Client: The target is a bacterial sulfurtransferase: MALEVNGKTVEVTENGYLVNQEDWTEAVGQAVADADKLEMTEKHWDIVNYLRDAHFNEGGAEPNERTIMKEMSKKWGAKASSKDMYNMFPGMPSKQGRKIAGLSQSTRKGGY

The starting nanobody, numbered sequentially rather than by an antibody scheme, is: DVQLVESGGGLVQAGGSLRLSCAASGFSLRFYSMYWGRQAPGKGREWVSGIRSYWGKTAYASSVKGRFTISRDNAKNTLYLQMNNLKPEDTALYYCARSKHFGSRPDYWGQGTQVTVSS

Predicted complex (target, then binder):
């Protein structure tokens, strides 16, 4: 499957994840969010930026929901509740945000 | 297309200051680690300073620490290097660079801007 971004074809999986992480730009992230019908705000981009930084600079780290909430509370200077996170990312920041960030889908699909 | 264009170089007397700019296009600075490097005539490239993507953590070569300051303006998509107390040994072609990993080899480079410090 593919997205059209600034005249370039960008390959995505059936679930909307980038096939090649090297294709990612902010415009690609916006197109992924548009496909999810998600309106992006600067706070959404703060979370996306955090996820990318963790991946590239913290050994491939995948922050969980609690870690994301703690970090965003610090960055925004106000408590970022679970409700706030869900309202921003109905598919969860740690998953939907990761997709928008152009990072790979978790290989573990939630087992037992 | 990714482009990095440096400006702000010139001739300055020892003890003087210059501010270099690096205008980025084709990508958003805030998602990448950014660097300044330099190359003096007849010498290899020297890493000068870097700034990490999200956290904004900075690092400096010992030769410039306390005299140079790296910063960026994400709204203008521009990287800066404030150079104070310049010395003749700071004479070099200064270039900016981009990478995904802080501390890793850059994937894109600018053409550079010349800084010449007279004694």
């Amino acid at each position: 499957m593919a997205l059209e971004v600034n005249g370039k074809t960008v390959e995505v999986t059936e679930n909307g994840y980038l096939v090649n992480q090297e294709d990612w730009t902010e415009a690609v992230g916006q197109a992924v969010a548009d496909a999810d019908k998600l309106e992006m705000t600067e706070k959404h981009w703060d979370i996306v930026n955090y996820l990318r930084d963790a991946h590239f600079n913290e050994g491939g780290a995948e922050p969980n929901e609690r870690t994301i909430m703690k970090e965003m509370s610090k960055k925004w200077g106000a408590k970022a509740s679970s409700k706030d996170m869900y309202n921003m990312f109905p598919g969860m920041p740690s998953k939907q945000g990761r997709k928008i960030a152009g990072l790979s889908q978790s290989t573990r699909k939630g087992g037992y | 297309d990714v482009q990095l264009v440096e400006s702000g170089g010139g001739l300055v007397q020892a003890g003087g200051s210059l501010r270099l700019s690096c205008a980025a296009s084709g990508f958003s600075l805030r998602f990448y680690s950014m660097y300044w490097g330099r190359q003096a005539p007849g010498k290899g490239r020297e890493w000068v300073s870097g700034i990490r993507s999200y956290w904004g953590k900075t690092a400096y070569a010992s030769s410039v620490k306390g005299r140079f300051t790296i910063s960026r303006d994400n709204a203008k998509n521009t990287l800066y290097l404030q150079m104070n107390n310049l010395k003749p040994e700071d004479t070099a072609l200064y270039y900016c660079a981009r990478s995904k990993h802080f501390g890793s080899r850059p994937d894109y480079w600018g053409q550079g801007t010349q800084v010449t410090v007279s004694s």

Consultant: All the structures and binding outcomes here are predicted, not measured.

Client: In the first trial, does W55S make this a better or a worse binder?

Consultant: A better one, by prediction. The binder's Trp55, in CDR2, hydrogen-bonds to target Asp53 and rests against target Glu71, whereas serine makes no lasting contact. Lost contacts don't explain a gain, though a small polar residue may fit this acidic patch more easily than a bulky ring. This variant becomes the reference, the design to beat.

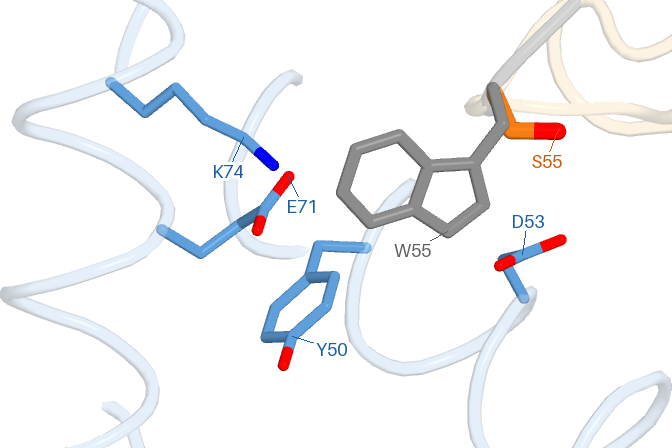
W55S, with the old side chain gray, the new one orange, and target Tyr50, Asp53, Glu71 and Lys74 blue. These views use one predicted model apiece and draw its polar contacts as dashes; some don't hold up in repeat predictions, and the text doesn't count them.

Client: Would F31V/S53N/Y54T likely compromise the binder's hold?

Consultant: Yes, the predicted loss is large. In the reference, CDR1's Phe31 lies against target Trp24, Glu26, Trp45 and Asn49. In CDR2, Ser53 hydrogen-bonds to target Asn57, while Tyr54 nestles among target Asn49, Tyr50, Asp53, Met72 and Lys75 and hydrogen-bonds to Glu71. The variant cannot be placed reliably. Removing both rings plausibly costs much packing, but no change is isolated. The reference stays.

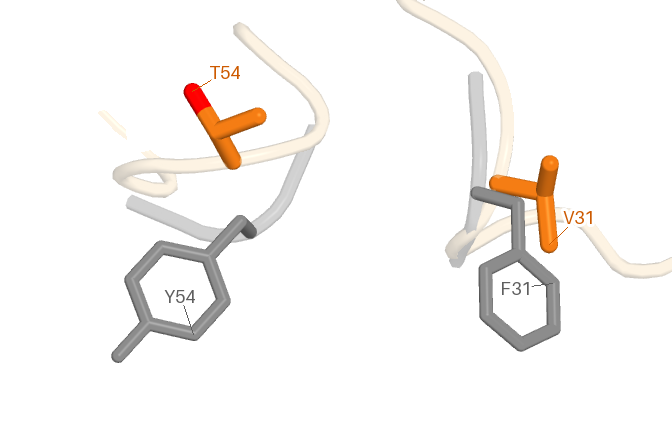
Y54T and F31V, with the old binder laid onto the new pose and no target residue near enough to draw.

Client: Can K100L be regarded as beneficial for engaging the target?

Consultant: Yes, it is predicted to help. Lys100, in CDR3, forms a salt bridge with target Glu22 and leans on target Phe56. Leucine gives up the bridge and keeps the Phe56 contact, suggesting that nonpolar packing on that ring matters more here than charge. K100L joins the reference.

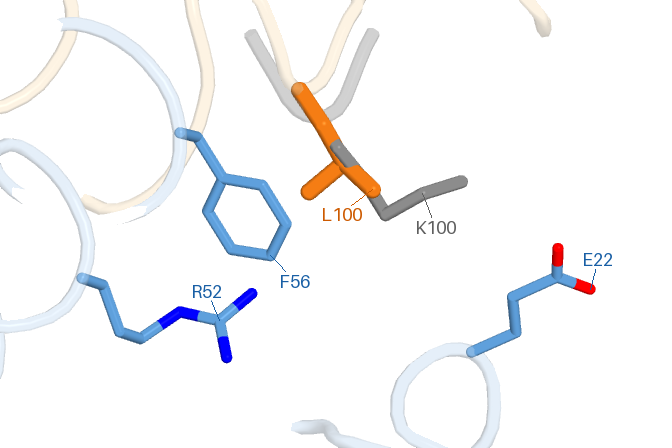
K100L beside target Glu22, Arg52 and Phe56.

Client: Up, down or flat: how does H101G affect binding?

Consultant: Flat, as modelled. Histidine and glycine at this CDR3 position both merely graze target Phe56 and Asn57, so the ring seems to contribute little. Binder Arg30 also loses its packing against target Trp45, at no evident cost. The reference keeps histidine.

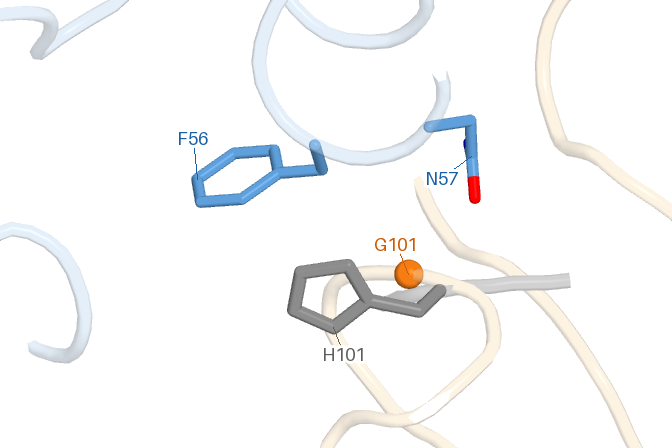
H101G near target Phe56 and Asn57.

Client: Would you classify S28P as affinity-enhancing, affinity-reducing or neutral?

Consultant: Strongly affinity-reducing, in the prediction. Ser28, in CDR1, sits against target Glu26 and hydrogen-bonds to it; with proline, no trustworthy arrangement emerges. Proline lacks the hydroxyl and constrains the backbone, and either could be responsible. Serine stays.

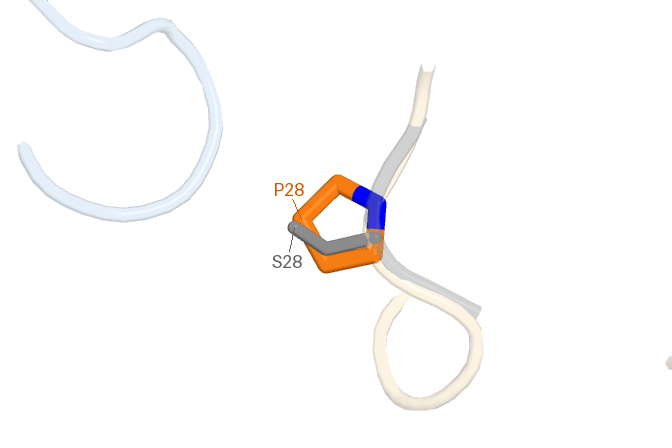
S28P, with the old binder overlaid on the new pose and no target residue within drawing range.

Client: How does binding shift, if at all, with L29F?

Consultant: It is expected to shift downward. Neither residue at this CDR1 position touches the target steadily. Elsewhere, binder Phe31 gains contact with target Val48, but binder Ser53 loses a hydrogen bond to target Asp53, and binder Leu100 leaves target Phe56. The larger ring may act indirectly by nudging the loops. The reference is unchanged.

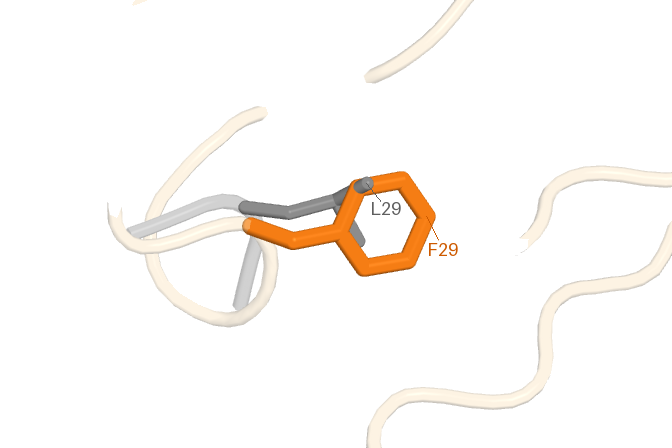
L29F, with no target residue close enough to show.

Client: Does F102H give a better or a worse binder?

Consultant: A worse one, as computed. Phe102, in CDR3, hydrogen-bonds through its backbone to target Asn57. Histidine keeps that bond and adds packing against the same residue, so the contacts don't account for the decline. Phenylalanine is retained.

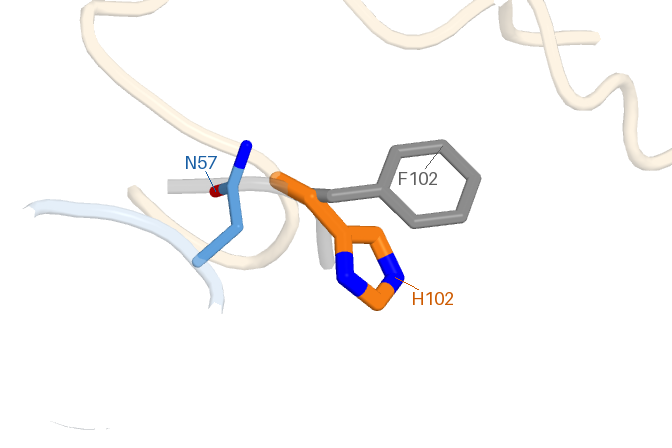
F102H next to target Asn57.

Client: Is R52Y likely to loosen the hold on the target?

Consultant: Yes, the modelled hold weakens. The binder's Arg52, in CDR2, forms salt bridges with target Asp53 and Glu58 and lies along Asn57. Tyrosine preserves only the Asn57 contact, which suggests that this acidic pair needs a positive partner. Arginine stays.

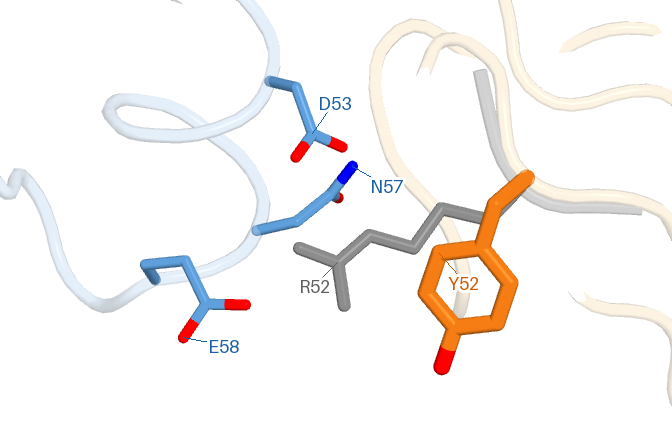
R52Y with target Asp53, Asn57 and Glu58.

Client: Would you count L29F/H101G/P106G as beneficial?

Consultant: Yes, predicted binding improves. Binder positions 29, in CDR1, and 106, in CDR3, have no stable target contact before or after, and position 101 still only brushes target Phe56 and Asn57. Yet target Asp53 gains packing from binder Arg52 and a backbone hydrogen bond from binder Ser55, while binder Arg30 comes off target Trp45.

Flexible glycines may let the loops settle differently. L29F alone is unfavorable and H101G alone neutral, but P106G has no separate trial, so the gain could belong to it or to the combination. All three changes enter the reference.

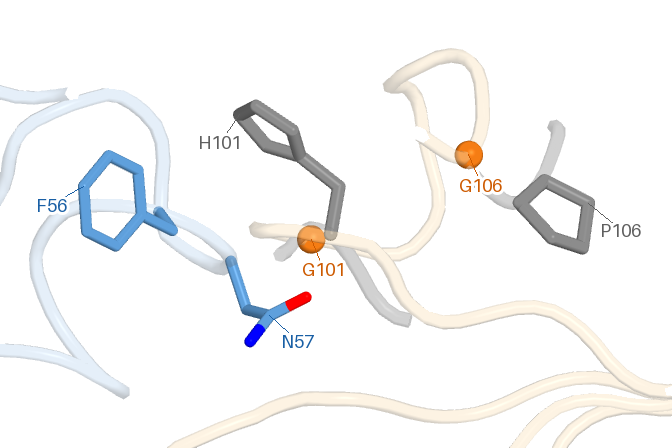
H101G and P106G, shown with target Phe56 and Asn57.

Client: Does binding go up, go down or stay flat with F31M/S33L/Y54I?

Consultant: Far down, by prediction. The binder loses the broadly packed rings of Phe31 and Tyr54, along with CDR1's Ser33, which hydrogen-bonds to target Asn57. The replacements are hydrophobic but offer neither flat faces nor hydroxyls. No convincing complex results, and the blame can't be divided. None is kept.

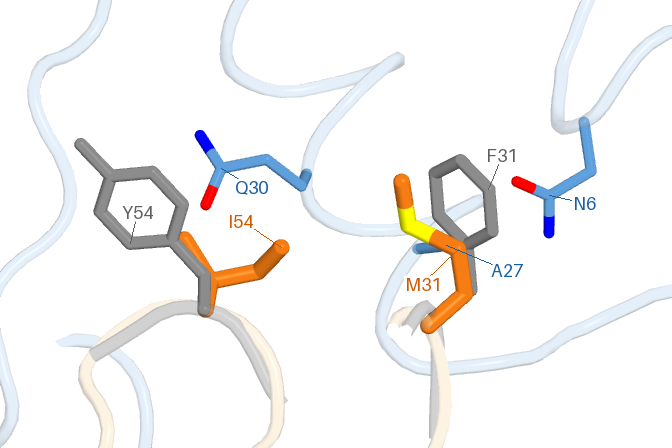
Y54I and F31M, with the old binder superimposed on the new pose, near target Asn6, Ala27 and Gln30.

Client: Is S33D affinity-enhancing, affinity-reducing or neutral?

Consultant: It sharply reduces computed affinity. Aspartate keeps serine's hydrogen bond to target Asn57 but puts a negative charge near target Asp53. That residue also loses its packing with binder Arg52 and its bond to the backbone of binder Ser55. Repulsion probably outweighs the preserved hydrogen bond, and Ser33 stays.

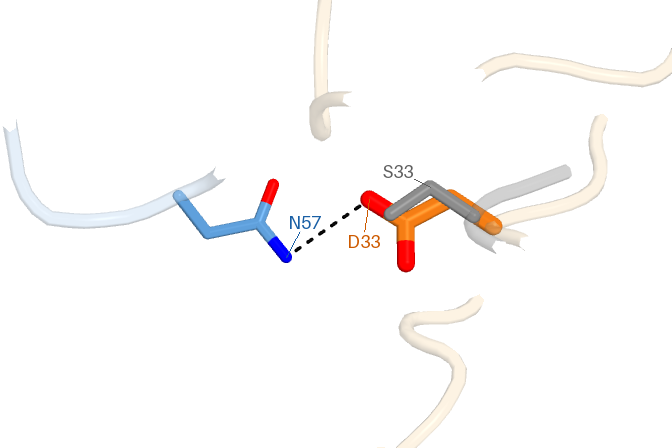
S33D alongside target Asn57.

Client: Can you tell me whether binding shifts with F31Y?

Consultant: The prediction shifts steeply downward. Binder Phe31 fits against target Trp24, Glu26, Trp45 and Asn49, whereas the tyrosine variant has no dependable placement. Only a hydroxyl is added, so I infer that this site lacks either room or a suitable partner for it. The reference keeps phenylalanine.

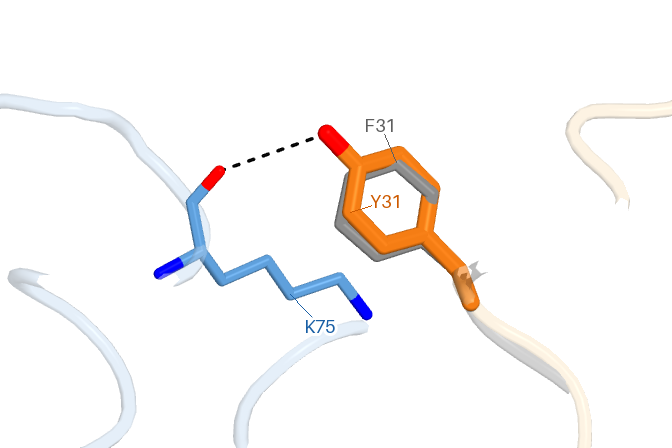
F31Y, with the old binder laid over the new pose and target Lys75 drawn.

Client: Could you assess whether S28N/F31M/Y54F makes a better or a worse binder?

Consultant: A much worse one, as modelled. Asparagine lengthens the side chain that bonds to target Glu26, methionine replaces the ring against target Trp24 and Trp45, and phenylalanine drops the hydroxyl available to target Glu71. Each looks conservative, yet together they leave the docking uncertain, and their shares are unknown. The reference stands.

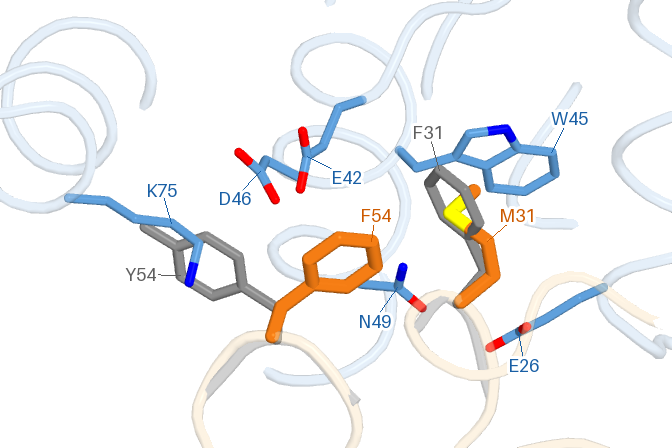
Y54F and F31M, with the old binder overlaid on the new pose, among target Glu26, Glu42, Trp45, Asp46, Asn49 and Lys75.

Client: Would R30Y/F31L/L100Y be likely to compromise the hold?

Consultant: Yes, severely, according to the prediction. In CDR1, Arg30 forms salt bridges with target Glu26 and Glu42 and a backbone hydrogen bond with Asn49. Tyrosine cannot supply that charge. The binder also loses Phe31's ring and swaps the leucine facing target Phe56. Without a credible model of the complex, I can't single out a cause. These changes are dropped.

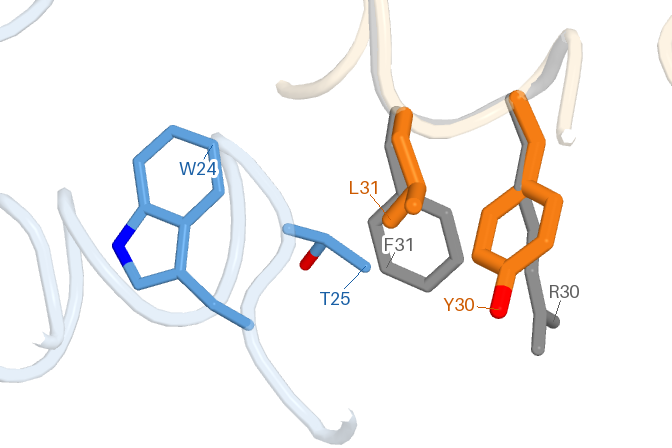
F31L and R30Y, with the old binder set onto the new pose, near target Trp24 and Thr25.

Client: Is L100W beneficial for engagement?

Consultant: No, it is predicted to be inconsequential. Leucine touches target Phe56, while tryptophan also reaches the target's Glu22 and Arg52. There appears to be room for a large side chain, but wider contact brings no clear gain. Leucine stays.

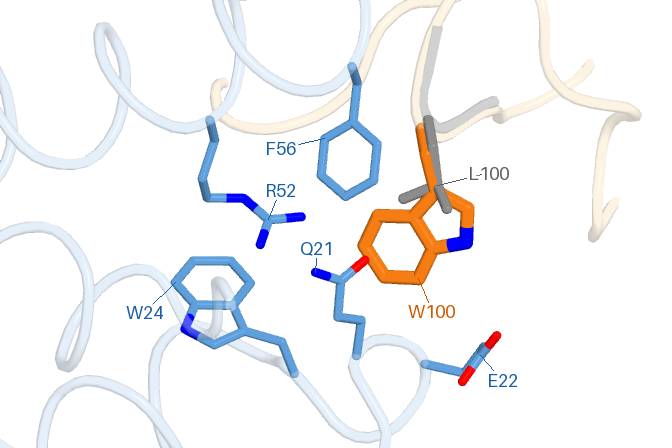
L100W with target Gln21, Glu22, Trp24, Arg52 and Phe56.

Client: Up, down or flat for S28T/F31Y/S33L?

Consultant: Down by a wide margin, as computed. The binder serines that bond to target Glu26 and Asn57 both give way to bulkier residues, and the variant's position on the target is unresolved. F31Y is very damaging alone and could suffice, so this says little about the other changes. The reference holds.

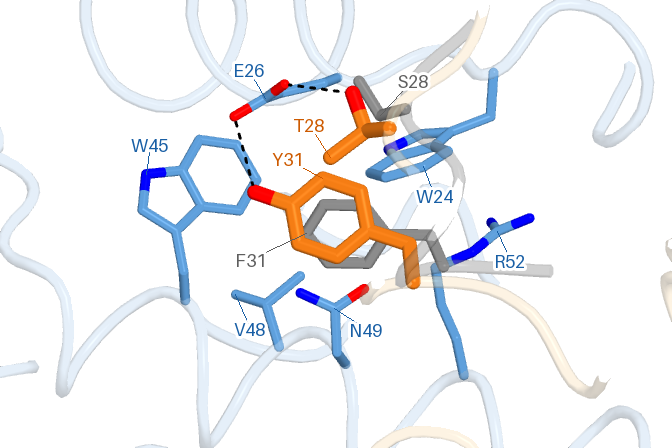
F31Y and S28T, with the old binder superimposed on the new pose, beside target Trp24, Glu26, Trp45, Val48, Asn49 and Arg52.

Client: Which design ranks best overall?

Consultant: The one carrying L29F/W55S/K100L/H101G/P106G. Its predicted binding is far better than the start's, with moderate confidence in the interface: DVQLVESGGGLVQAGGSLRLSCAASGFSFRFYSMYWGRQAPGKGREWVSGIRSYSGKTAYASSVKGRFTISRDNAKNTLYLQMNNLKPEDTALYYCARSLGFGSRGDYWGQGTQVTVSS

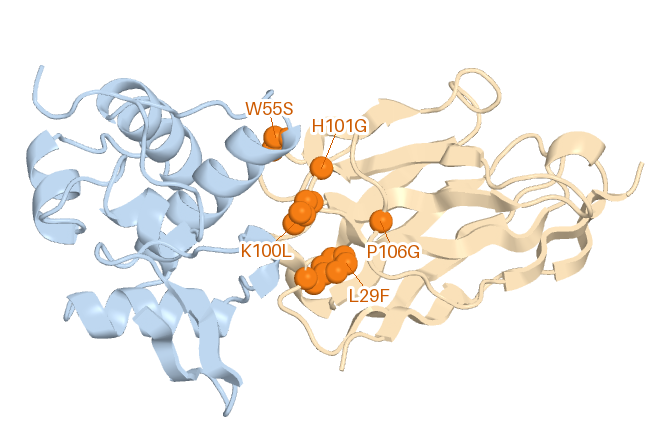
The whole final complex, with the target pale blue, the binder pale orange and side chains that differ from the start as orange spheres.

Client: What does this target want from a binder?

Consultant: The predictions favor phenylalanine at binder position 31, against target Trp24 and Trp45, and arginine at 52, pairing with target Asp53 and Glu58. They favor small hydrogen-bonding serines at 28 and 33, facing target Glu26 and Asn57, serine over tryptophan at 55, and a hydrophobic residue at 100 for target Phe56. Binder Arg30's salt bridges and Tyr54's broad packing also look important, though both are altered only alongside other changes.

In the binder, the predictions argue against proline at 28, an added hydroxyl at 31, negative charge at 33, trading the charge at 52 for tyrosine, and histidine at 102. They favor Phe29 only in the company of Gly101 and Gly106, so treat those changes as a set.